How can a binder grip a surface where greasy side chains lie among charged and polar ones? Covering the greasy groups frees water, but a buried polar group needs a new partner to replace the water it loses. That is the problem posed by this patch of helices and loops on 6-carboxy-5,6,7,8-tetrahydropterin synthase from Gemmatimonadota, where tryptophan, leucine and proline sit alongside arginine, glutamine and glutamate.

The target sequence is: MFLLNVKASYDSAHFLRNYKGKCENLHGHHYVVEAGLAFEDVGEGGMAFDFGDAKRHLRAIANELDHRNINDIPPFTELEPSAENQARWIFQQMQARLGAEGQNLVYVKVWETPNQWAQYSPKPTW

The binder is a nanobody, and it starts as: QVQLQESGGGLVQAGGSLRLSCAASGSGISLGPVGWYRQAPGKLRELVAAITYDGYANYADSVKGRFTISRDNAKNTVYLQMNSLKAEDTAVYYCNADIIPRYRIYDYWGQGTQVTVSS

Structure prediction before any mutation:
């Protein structure tokens, strides 16, 4: 069993529409997003999966959010742009991009700051 | 009530074409990424094609060049255009999608639509 991790970052602003507190005002984060893929074995060339491919897909998703107000980006024009919802959204986007290897995607983790993150996984990793 | 509905299946001669639709119903929702899957009797369900919200598409090798996935976000609908159909394409086709109301994401499967390709 092999676990591969790739990451990307994006700098974005957002606010929560139905929440009282600091998050209801526009604010920004340097987000780091990680995606984990699991494989039973390696294939041709001794690699379980190409890191370059995984990073390219994750980078493409991150670039859609980078230097923007996430509240202006569908589906976050309606969906609250919490770290939890970003993690699940990015998971589903990444899974679709990976095609057949989408079944190997185990988790997406979104760090709002170096000290806090939200993670989405269809199966618990805890 | 939110629903995800497939349509467009049926009986078609080999070499023919069909267009499947996967539509989400409900007000105030968005259709997220969509995967089309198929399952023949006695076989495991397999991914046929997937499309991201912004239109990036991926295809199984067995259908590349013959099938095209597309989406109309204004109608919350995803299409699978199936050309040059073969007997081995006979299966029940399902769509799987996230449906996105205001503050969380829900995962849905359609009920399936039968595609039968006759020789």
């Amino acid at each position: 069993m092999f676990l591969l991790n790739v990451k990307a970052s994006y700098d974005s602003a957002h606010f929560l529409r139905n929440y009282k507190g600091k998050c209801e005002n526009l604010h920004g984060h340097h987000y780091v997003v990680e995606a984990g893929l699991a494989f039973e074995d390696v294939g041709e060339g001794g690699m379980a999966f190409d890191f370059g491919d995984a990073k390219r897909h994750l980078r493409a998703i991150a670039n859609e959010l980078d230097h923007r107000n996430i509240n202006d980006i569908p589906p976050f024009t309606e969906l609250e742009p919490s770290a939890e919802n970003q993690a699940r959204w990015i998971f589903q986007q990444m899974q679709a991009r990976l095609g057949a290897e989408g079944q190997n995607l185990v988790y997406v983790k979104v760090w709002e700051t170096p000290n806090q993150w939200a993670q989405y996984s269809p199966k618990p990793t805890w | 009530q939110v629903q995800l509905q497939e349509s467009g299946g049926g009986l078609v001669q080999a070499g023919g074409s069909l267009r499947l639709s996967c539509a989400a119903s409900g007000s105030g929702i968005s259709l997220g990424p969509v995967g089309w899957y198929r399952q023949a009797p006695g076989k495991l369900r397999e991914l046929v094609a997937a499309i991201t919200y912004d239109g990036y598409a991926n295809y199984a090798d067995s259908v590349k060049g013959r099938f095209t996935i597309s989406r109309d976000n204004a109608k919350n609908t995803v299409y699978l255009q199936m050309n040059s159909l073969k007997a081995e394409d006979t299966a029940v086709y399902y769509c799987n999608a996230d449906i996105i109301p205001r503050y969380r994401i829900y995962d849905y499967w359609g009920q399936g639509t039968q595609v039968t390709v006759s020789s």

Residues are numbered sequentially along each chain, without an antibody numbering scheme. All the structures and binding effects here are computed estimates that only experiments could confirm.

## Tyrosine at 33

The binder's Pro33, in CDR1, rests against the target's Gln92 and Gln93. What does tyrosine in place of Pro33 do to binding? It is predicted to impair it. No reliable bound arrangement emerges, perhaps because a large aromatic ring cannot fit where the compact proline meets the helix. We keep the starting design.

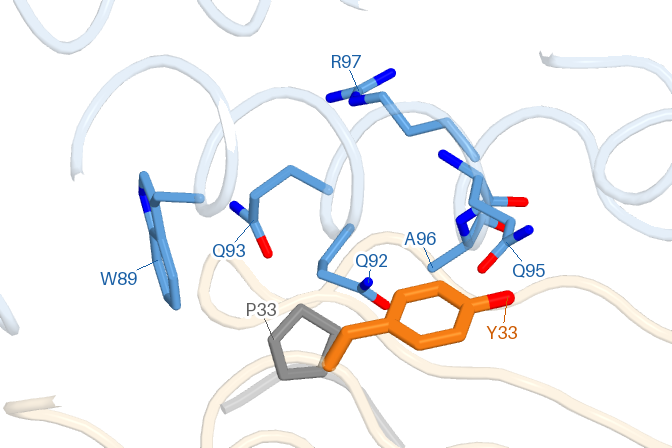
Tyrosine in place of Pro33, overlaid on the earlier pose near target Trp89, Gln92 and Gln93, with the old side chain gray, the new one orange and target residues blue. Each close-up shows one of several predicted models, with close polar atoms joined by dashes; the text follows the consensus of the predictions, so the two can differ.

## Tyrosine at 58

In CDR2, Asn58 hydrogen-bonds to the backbone of target Arg97 and lies against Gly99. How does a mutant with tyrosine in place of Asn58 fare? It fares worse in the prediction, and its position on the target becomes uncertain. A short amide can reach a nearby backbone group that tyrosine's hydroxyl would probably overshoot. Asn58 stays.

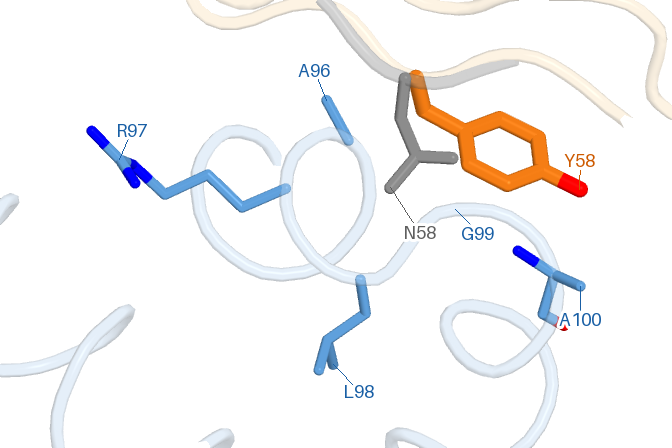
Tyrosine in place of Asn58, overlaid on the earlier pose near target Ala96, Arg97 and Gly99.

## Aspartate at 53

Tyr53, also in CDR2, leans on target Pro74, while its backbone hydrogen-bonds to Gln93. Would aspartate in place of Tyr53 compromise the hold? Yes, the modelled hold weakens, with no dependable docking. Aromatic rings stack well on proline, and a small carboxylate is likely a poor substitute. The starting design stands.

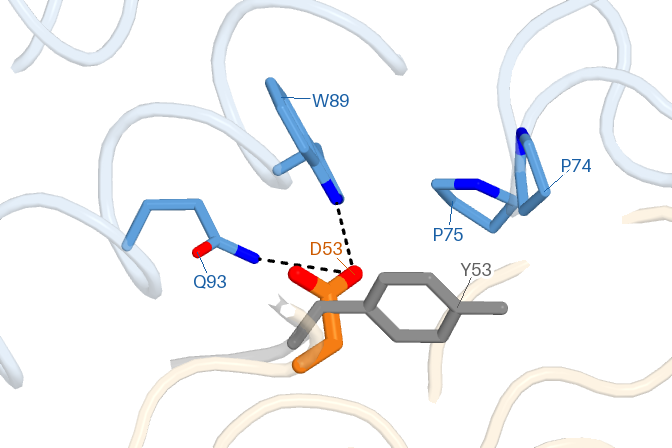
Aspartate in place of Tyr53, with target Pro74, Pro75, Trp89 and Gln93.

## Threonine at 30

Ser30, in CDR1, has no lasting contact with the target. What does threonine in place of Ser30 do? It improves predicted binding. Thr30 settles against target Pro75, plausibly helped by its extra methyl group, and the binder's Thr52 gains contact with target Arg97.

CDR3 gives something up: Arg102 and Tyr103 lose their backbone hydrogen bonds to target Glu80 and Asn85, respectively, and Ile105 leaves Trp89. Even so, this mutant becomes the best design so far.

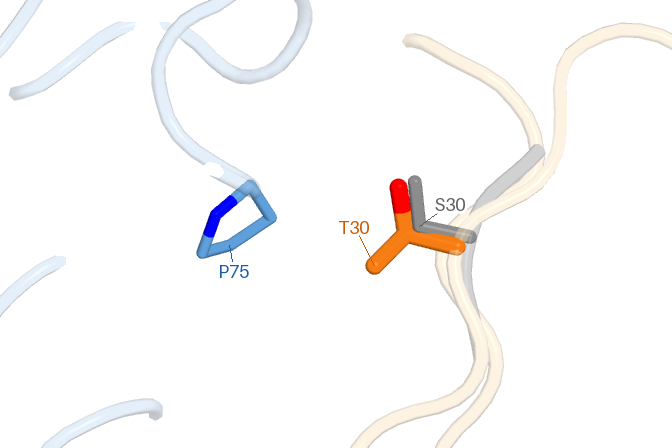
Threonine in place of Ser30, with target Pro75.

## Tyrosine at 52

Thr52, in CDR2, now sits against target Arg97. How does tyrosine in place of Thr52 compare with the best design so far? It is predicted to fare far worse, and no convincing complex forms. Tyrosine often pairs well with arginine, but there may be too little room beside this helix. We retain Thr52.

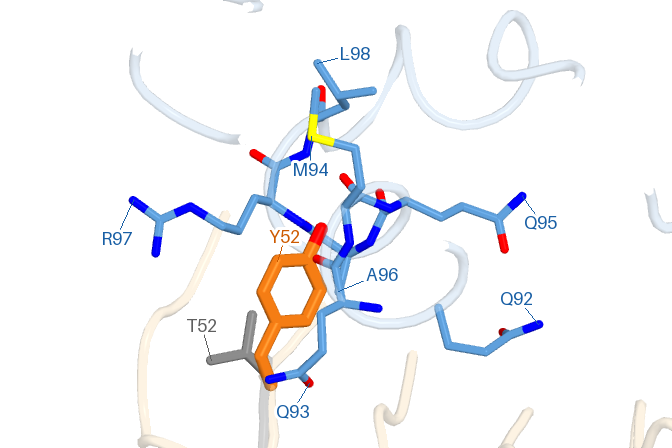
Tyrosine in place of Thr52, overlaid on the earlier pose near target Gln93, Ala96 and Arg97.

## Arginine at 53

In the best design so far, Tyr53 touches both Pro74 and Trp89 of the target and keeps its backbone bond to Gln93. Would arginine in place of Tyr53 loosen the grip? Yes, severely, according to the prediction, which cannot place the binder reliably. Both charges have now done poorly here, suggesting that these two target rings prefer an uncharged, aromatic neighbour. Tyr53 stays.

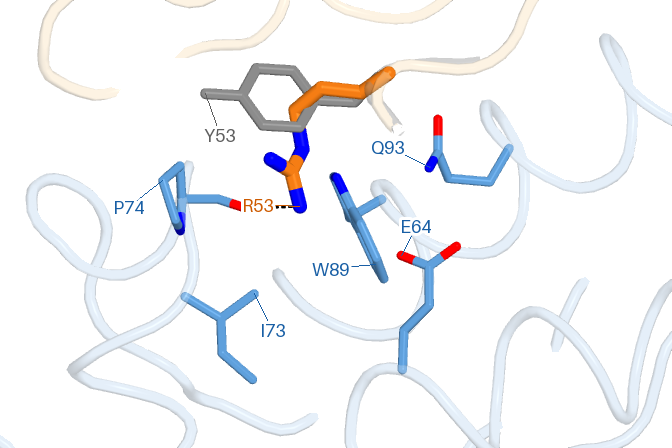
Arginine in place of Tyr53, with target Glu64, Pro74, Trp89 and Gln93.

## Tryptophan at 103, glycine at 106

In CDR3, Tyr103 only grazes target Leu79 and Asn85, and Tyr106 only grazes Arg88. What happens with tryptophan in place of Tyr103 and glycine in place of Tyr106? Computed binding improves. Trp103 lies against target Arg88, Trp89 and Gln92, Gly106 makes no regular contact, and the binder's Asp54 gains a hydrogen bond to target Gln93.

The broad indole may cover this part of the helix better, while glycine may let the loop adjust. Since the replacements arrive together, neither can claim the credit alone. Both go into the new best design so far.

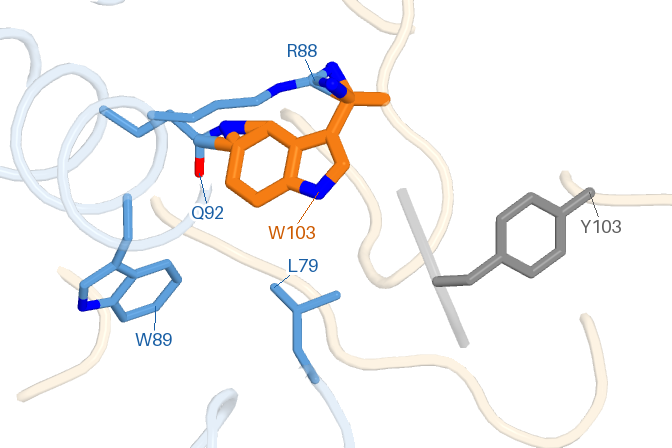
Tryptophan in place of Tyr103, with the old binder overlaid on the new pose near target Leu79, Arg88, Trp89 and Gln92.

## Aspartate at 53, with the altered CDR3

Tyr53 still contacts target Pro74, Trp89 and Gln93. How does aspartate in place of Tyr53 fare in this setting? Far worse, the prediction says, with no trustworthy bound position. The altered CDR3 apparently cannot make up for losing the ring, so we keep the tyrosine.

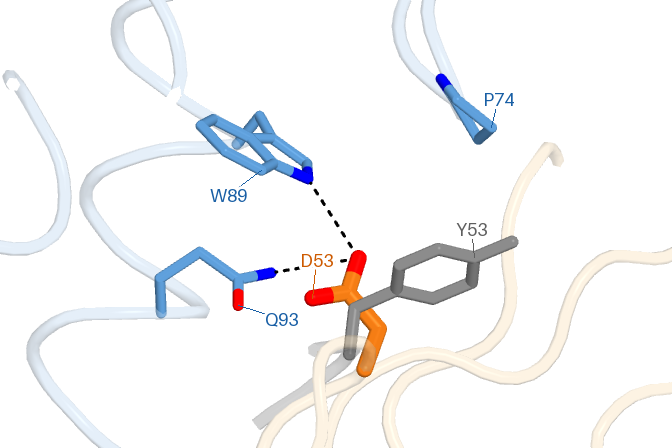
Aspartate in place of Tyr53, with target Pro74, Trp89 and Gln93.

## Tyrosine at 33, with the altered CDR3

Pro33 now nestles against target Trp89 as well as Gln92 and Gln93. Would tyrosine in place of Pro33 compromise the hold here? Yes, the expected loss is large, and the docking is again unresolved. Proline probably supplies both a close fit and a stiff backbone, and tyrosine preserves neither. Pro33 remains.

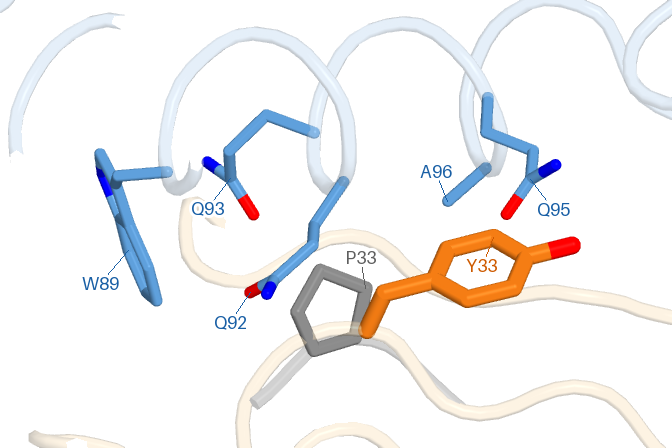
Tyrosine in place of Pro33, overlaid on the earlier pose near target Trp89, Gln92 and Gln93.

## Leucine at 105

Ile105, in CDR3, now just brushes target Lys123. What does leucine in place of Ile105 do to binding? It has essentially no predicted effect. Leu105 has no persistent target contact, so the branching of this side chain probably matters little. The replacement is not carried forward.

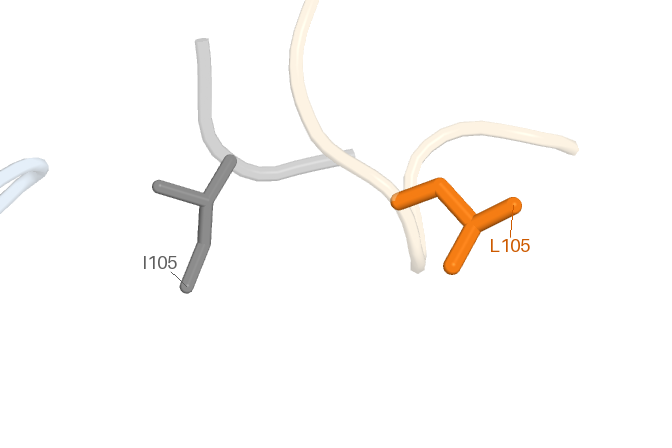
Leucine in place of Ile105, with the old binder overlaid on the new pose and no target residue near enough to draw.

## Threonine at 50, lysine at 53

In CDR2, Ala50 meets target Ala96, while Tyr53 contacts Pro74, Trp89 and Gln93. How does a mutant fare with threonine in place of Ala50 and lysine in place of Tyr53? Its predicted binding is far worse, with no settled place on the target. Lysine fits the pattern of charges faring badly at 53, though threonine might also crowd Ala96, and we cannot separate the two. Neither is kept.

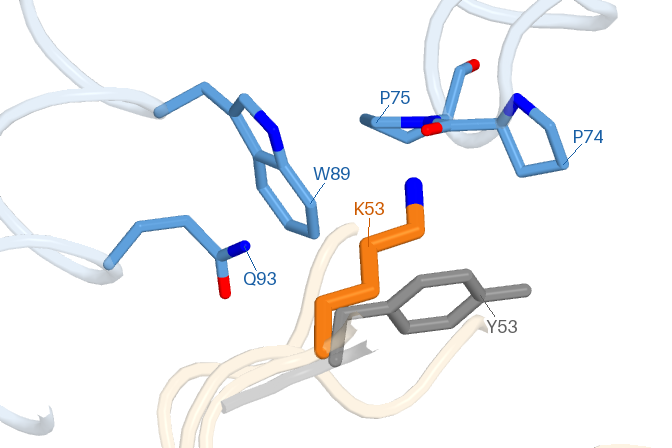
Lysine in place of Tyr53, overlaid on the earlier pose near target Pro74, Pro75, Trp89 and Gln93.

## Aspartate at 106

The binder's Gly106 makes no sustained contact with the target. Would aspartate in place of Gly106 weaken the hold? Probably not: the computed hold stays about the same. Asp106 finds no steady partner either, and presumably keeps its charge in water. We continue with glycine.

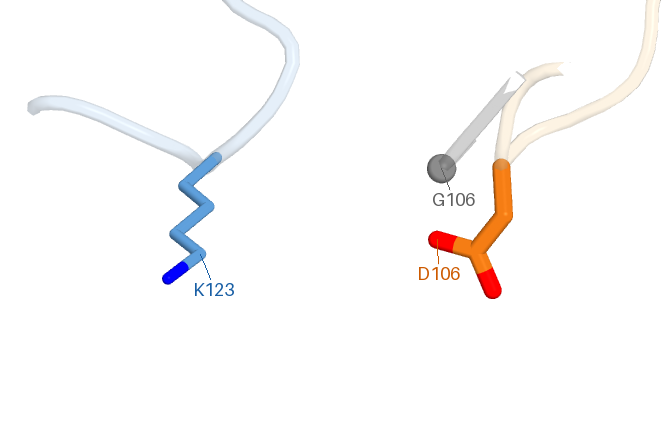
Aspartate in place of Gly106, with target Lys123.

## Asparagine at 33, glycine at 51

Pro33 sits against target Trp89, Gln92 and Gln93, while Ile51, in CDR2, scarcely reaches Ala96. What follows from asparagine in place of Pro33 and glycine in place of Ile51? Predicted binding falls sharply, and no credible complex appears. Losing proline's fit could be responsible, but so could removing an isoleucine that usually supports the nanobody's fold. Both replacements are dropped.

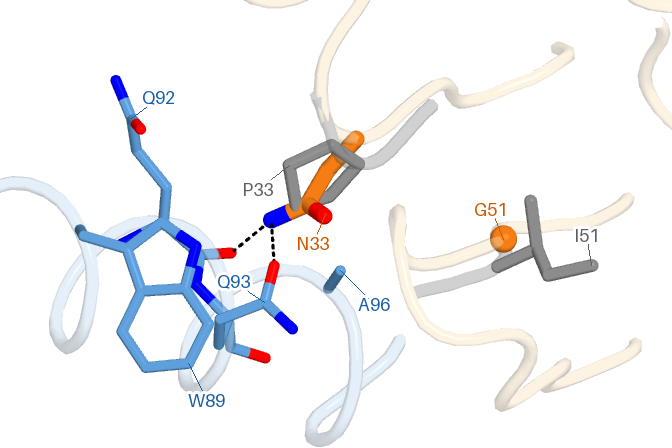
Asparagine in place of Pro33 and glycine in place of Ile51, with target Trp89, Gln92, Gln93 and Ala96.

## Arginine at 106

Gly106 still has no regular partner on the target. How does arginine in place of Gly106 fare against the best design so far? About equally, by the prediction. Arg106 only skims target Arg88, and the binder's Asp54 loses its hydrogen bond to target Gln93. Tolerance of either charge suggests that 106 lies at the margin of the interface. Glycine stays.

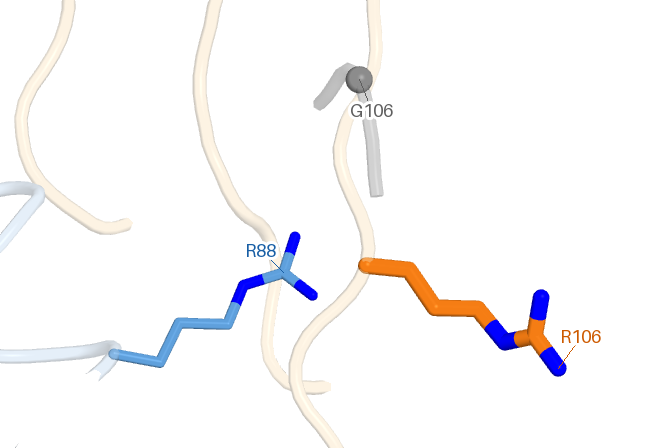
Arginine in place of Gly106, with the old binder overlaid on the new pose near target Arg88.

## Lysine at 105

Ile105 has only its glancing contact with target Lys123. Would lysine in place of Ile105 compromise the hold? No, the hold is predicted to tighten. Yet Lys105 makes no steady target contact, so the contacts do not explain the gain. An exposed position may simply suit lysine better than greasy isoleucine or leucine. This mutant becomes the best design so far.

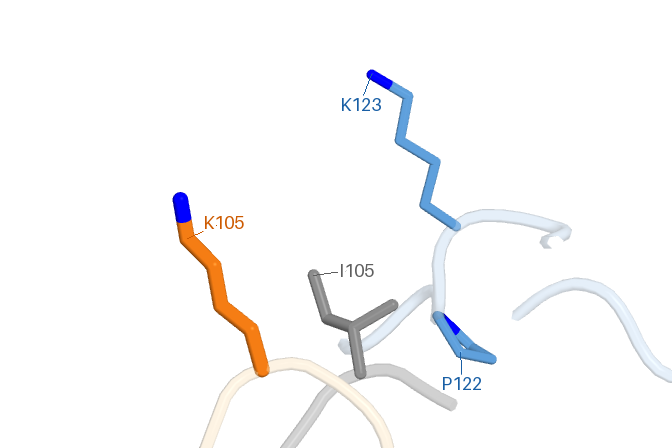
Lysine in place of Ile105, with target Pro122 and Lys123.

## Arginine at 32, glutamine at 106

Gly32, in CDR1, lightly touches target Trp89, while Gly106 has no lasting contact. What do arginine in place of Gly32 and glutamine in place of Gly106 do to binding? They are predicted to impair it greatly, leaving the binder's placement uncertain. Because 106 tolerates aspartate and arginine, suspicion falls on crowding at 32, although that replacement is never tested alone. We keep both glycines.

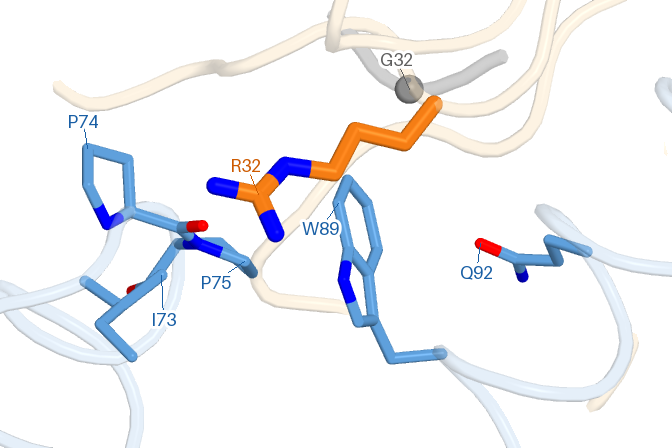
Arginine in place of Gly32, overlaid on the earlier pose near target Pro74, Pro75, Trp89 and Gln92.

## What this target asks of a binder

The best design overall carries Thr30, Trp103, Lys105 and Gly106. It is predicted to bind far better than the start, with moderate confidence in the modelled interface.

Its sequence is: QVQLQESGGGLVQAGGSLRLSCAASGSGITLGPVGWYRQAPGKLRELVAAITYDGYANYADSVKGRFTISRDNAKNTVYLQMNSLKAEDTAVYYCNADIIPRWRKGDYWGQGTQVTVSS

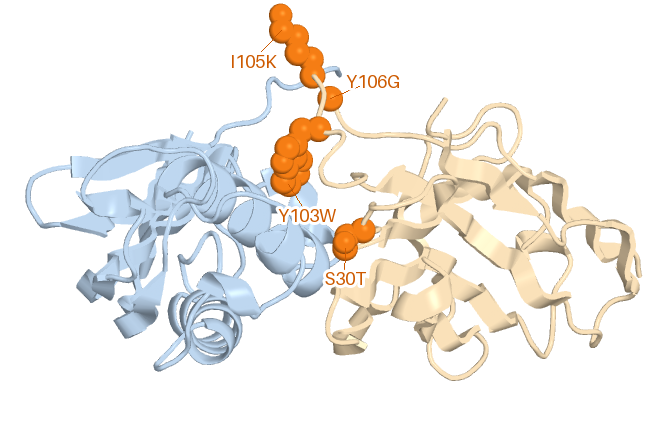
The final complex, with the target pale blue, the binder pale orange and the side chains that differ from the start as orange spheres.

So what do the predictions favor? They favor rings over the target's nonpolar patch: the binder's Tyr53 against target Pro74 and Trp89, with Thr30 covering nearby Pro75. Trp103, introduced together with Gly106, ends up against target Leu79, Arg88 and Gln92. Along the helix they favor compact side chains, with Pro33 against target Trp89, Gln92 and Gln93, Thr52 against Arg97, and Asn58 bonded to that arginine's backbone.

Other modelled contacts go untested. The binder's Asp98 forms a salt bridge with target Arg88, Ile100 covers Pro75, Leu79 and Trp89, and Tyr56 lies on His57 and Arg97.

At the binder's edge, the predictions prefer lysine at 105 and accept either charge at 106. They argue against a charged replacement for Tyr53, against tyrosine at 33, 52 or 58 and, less certainly, against bulk at 32.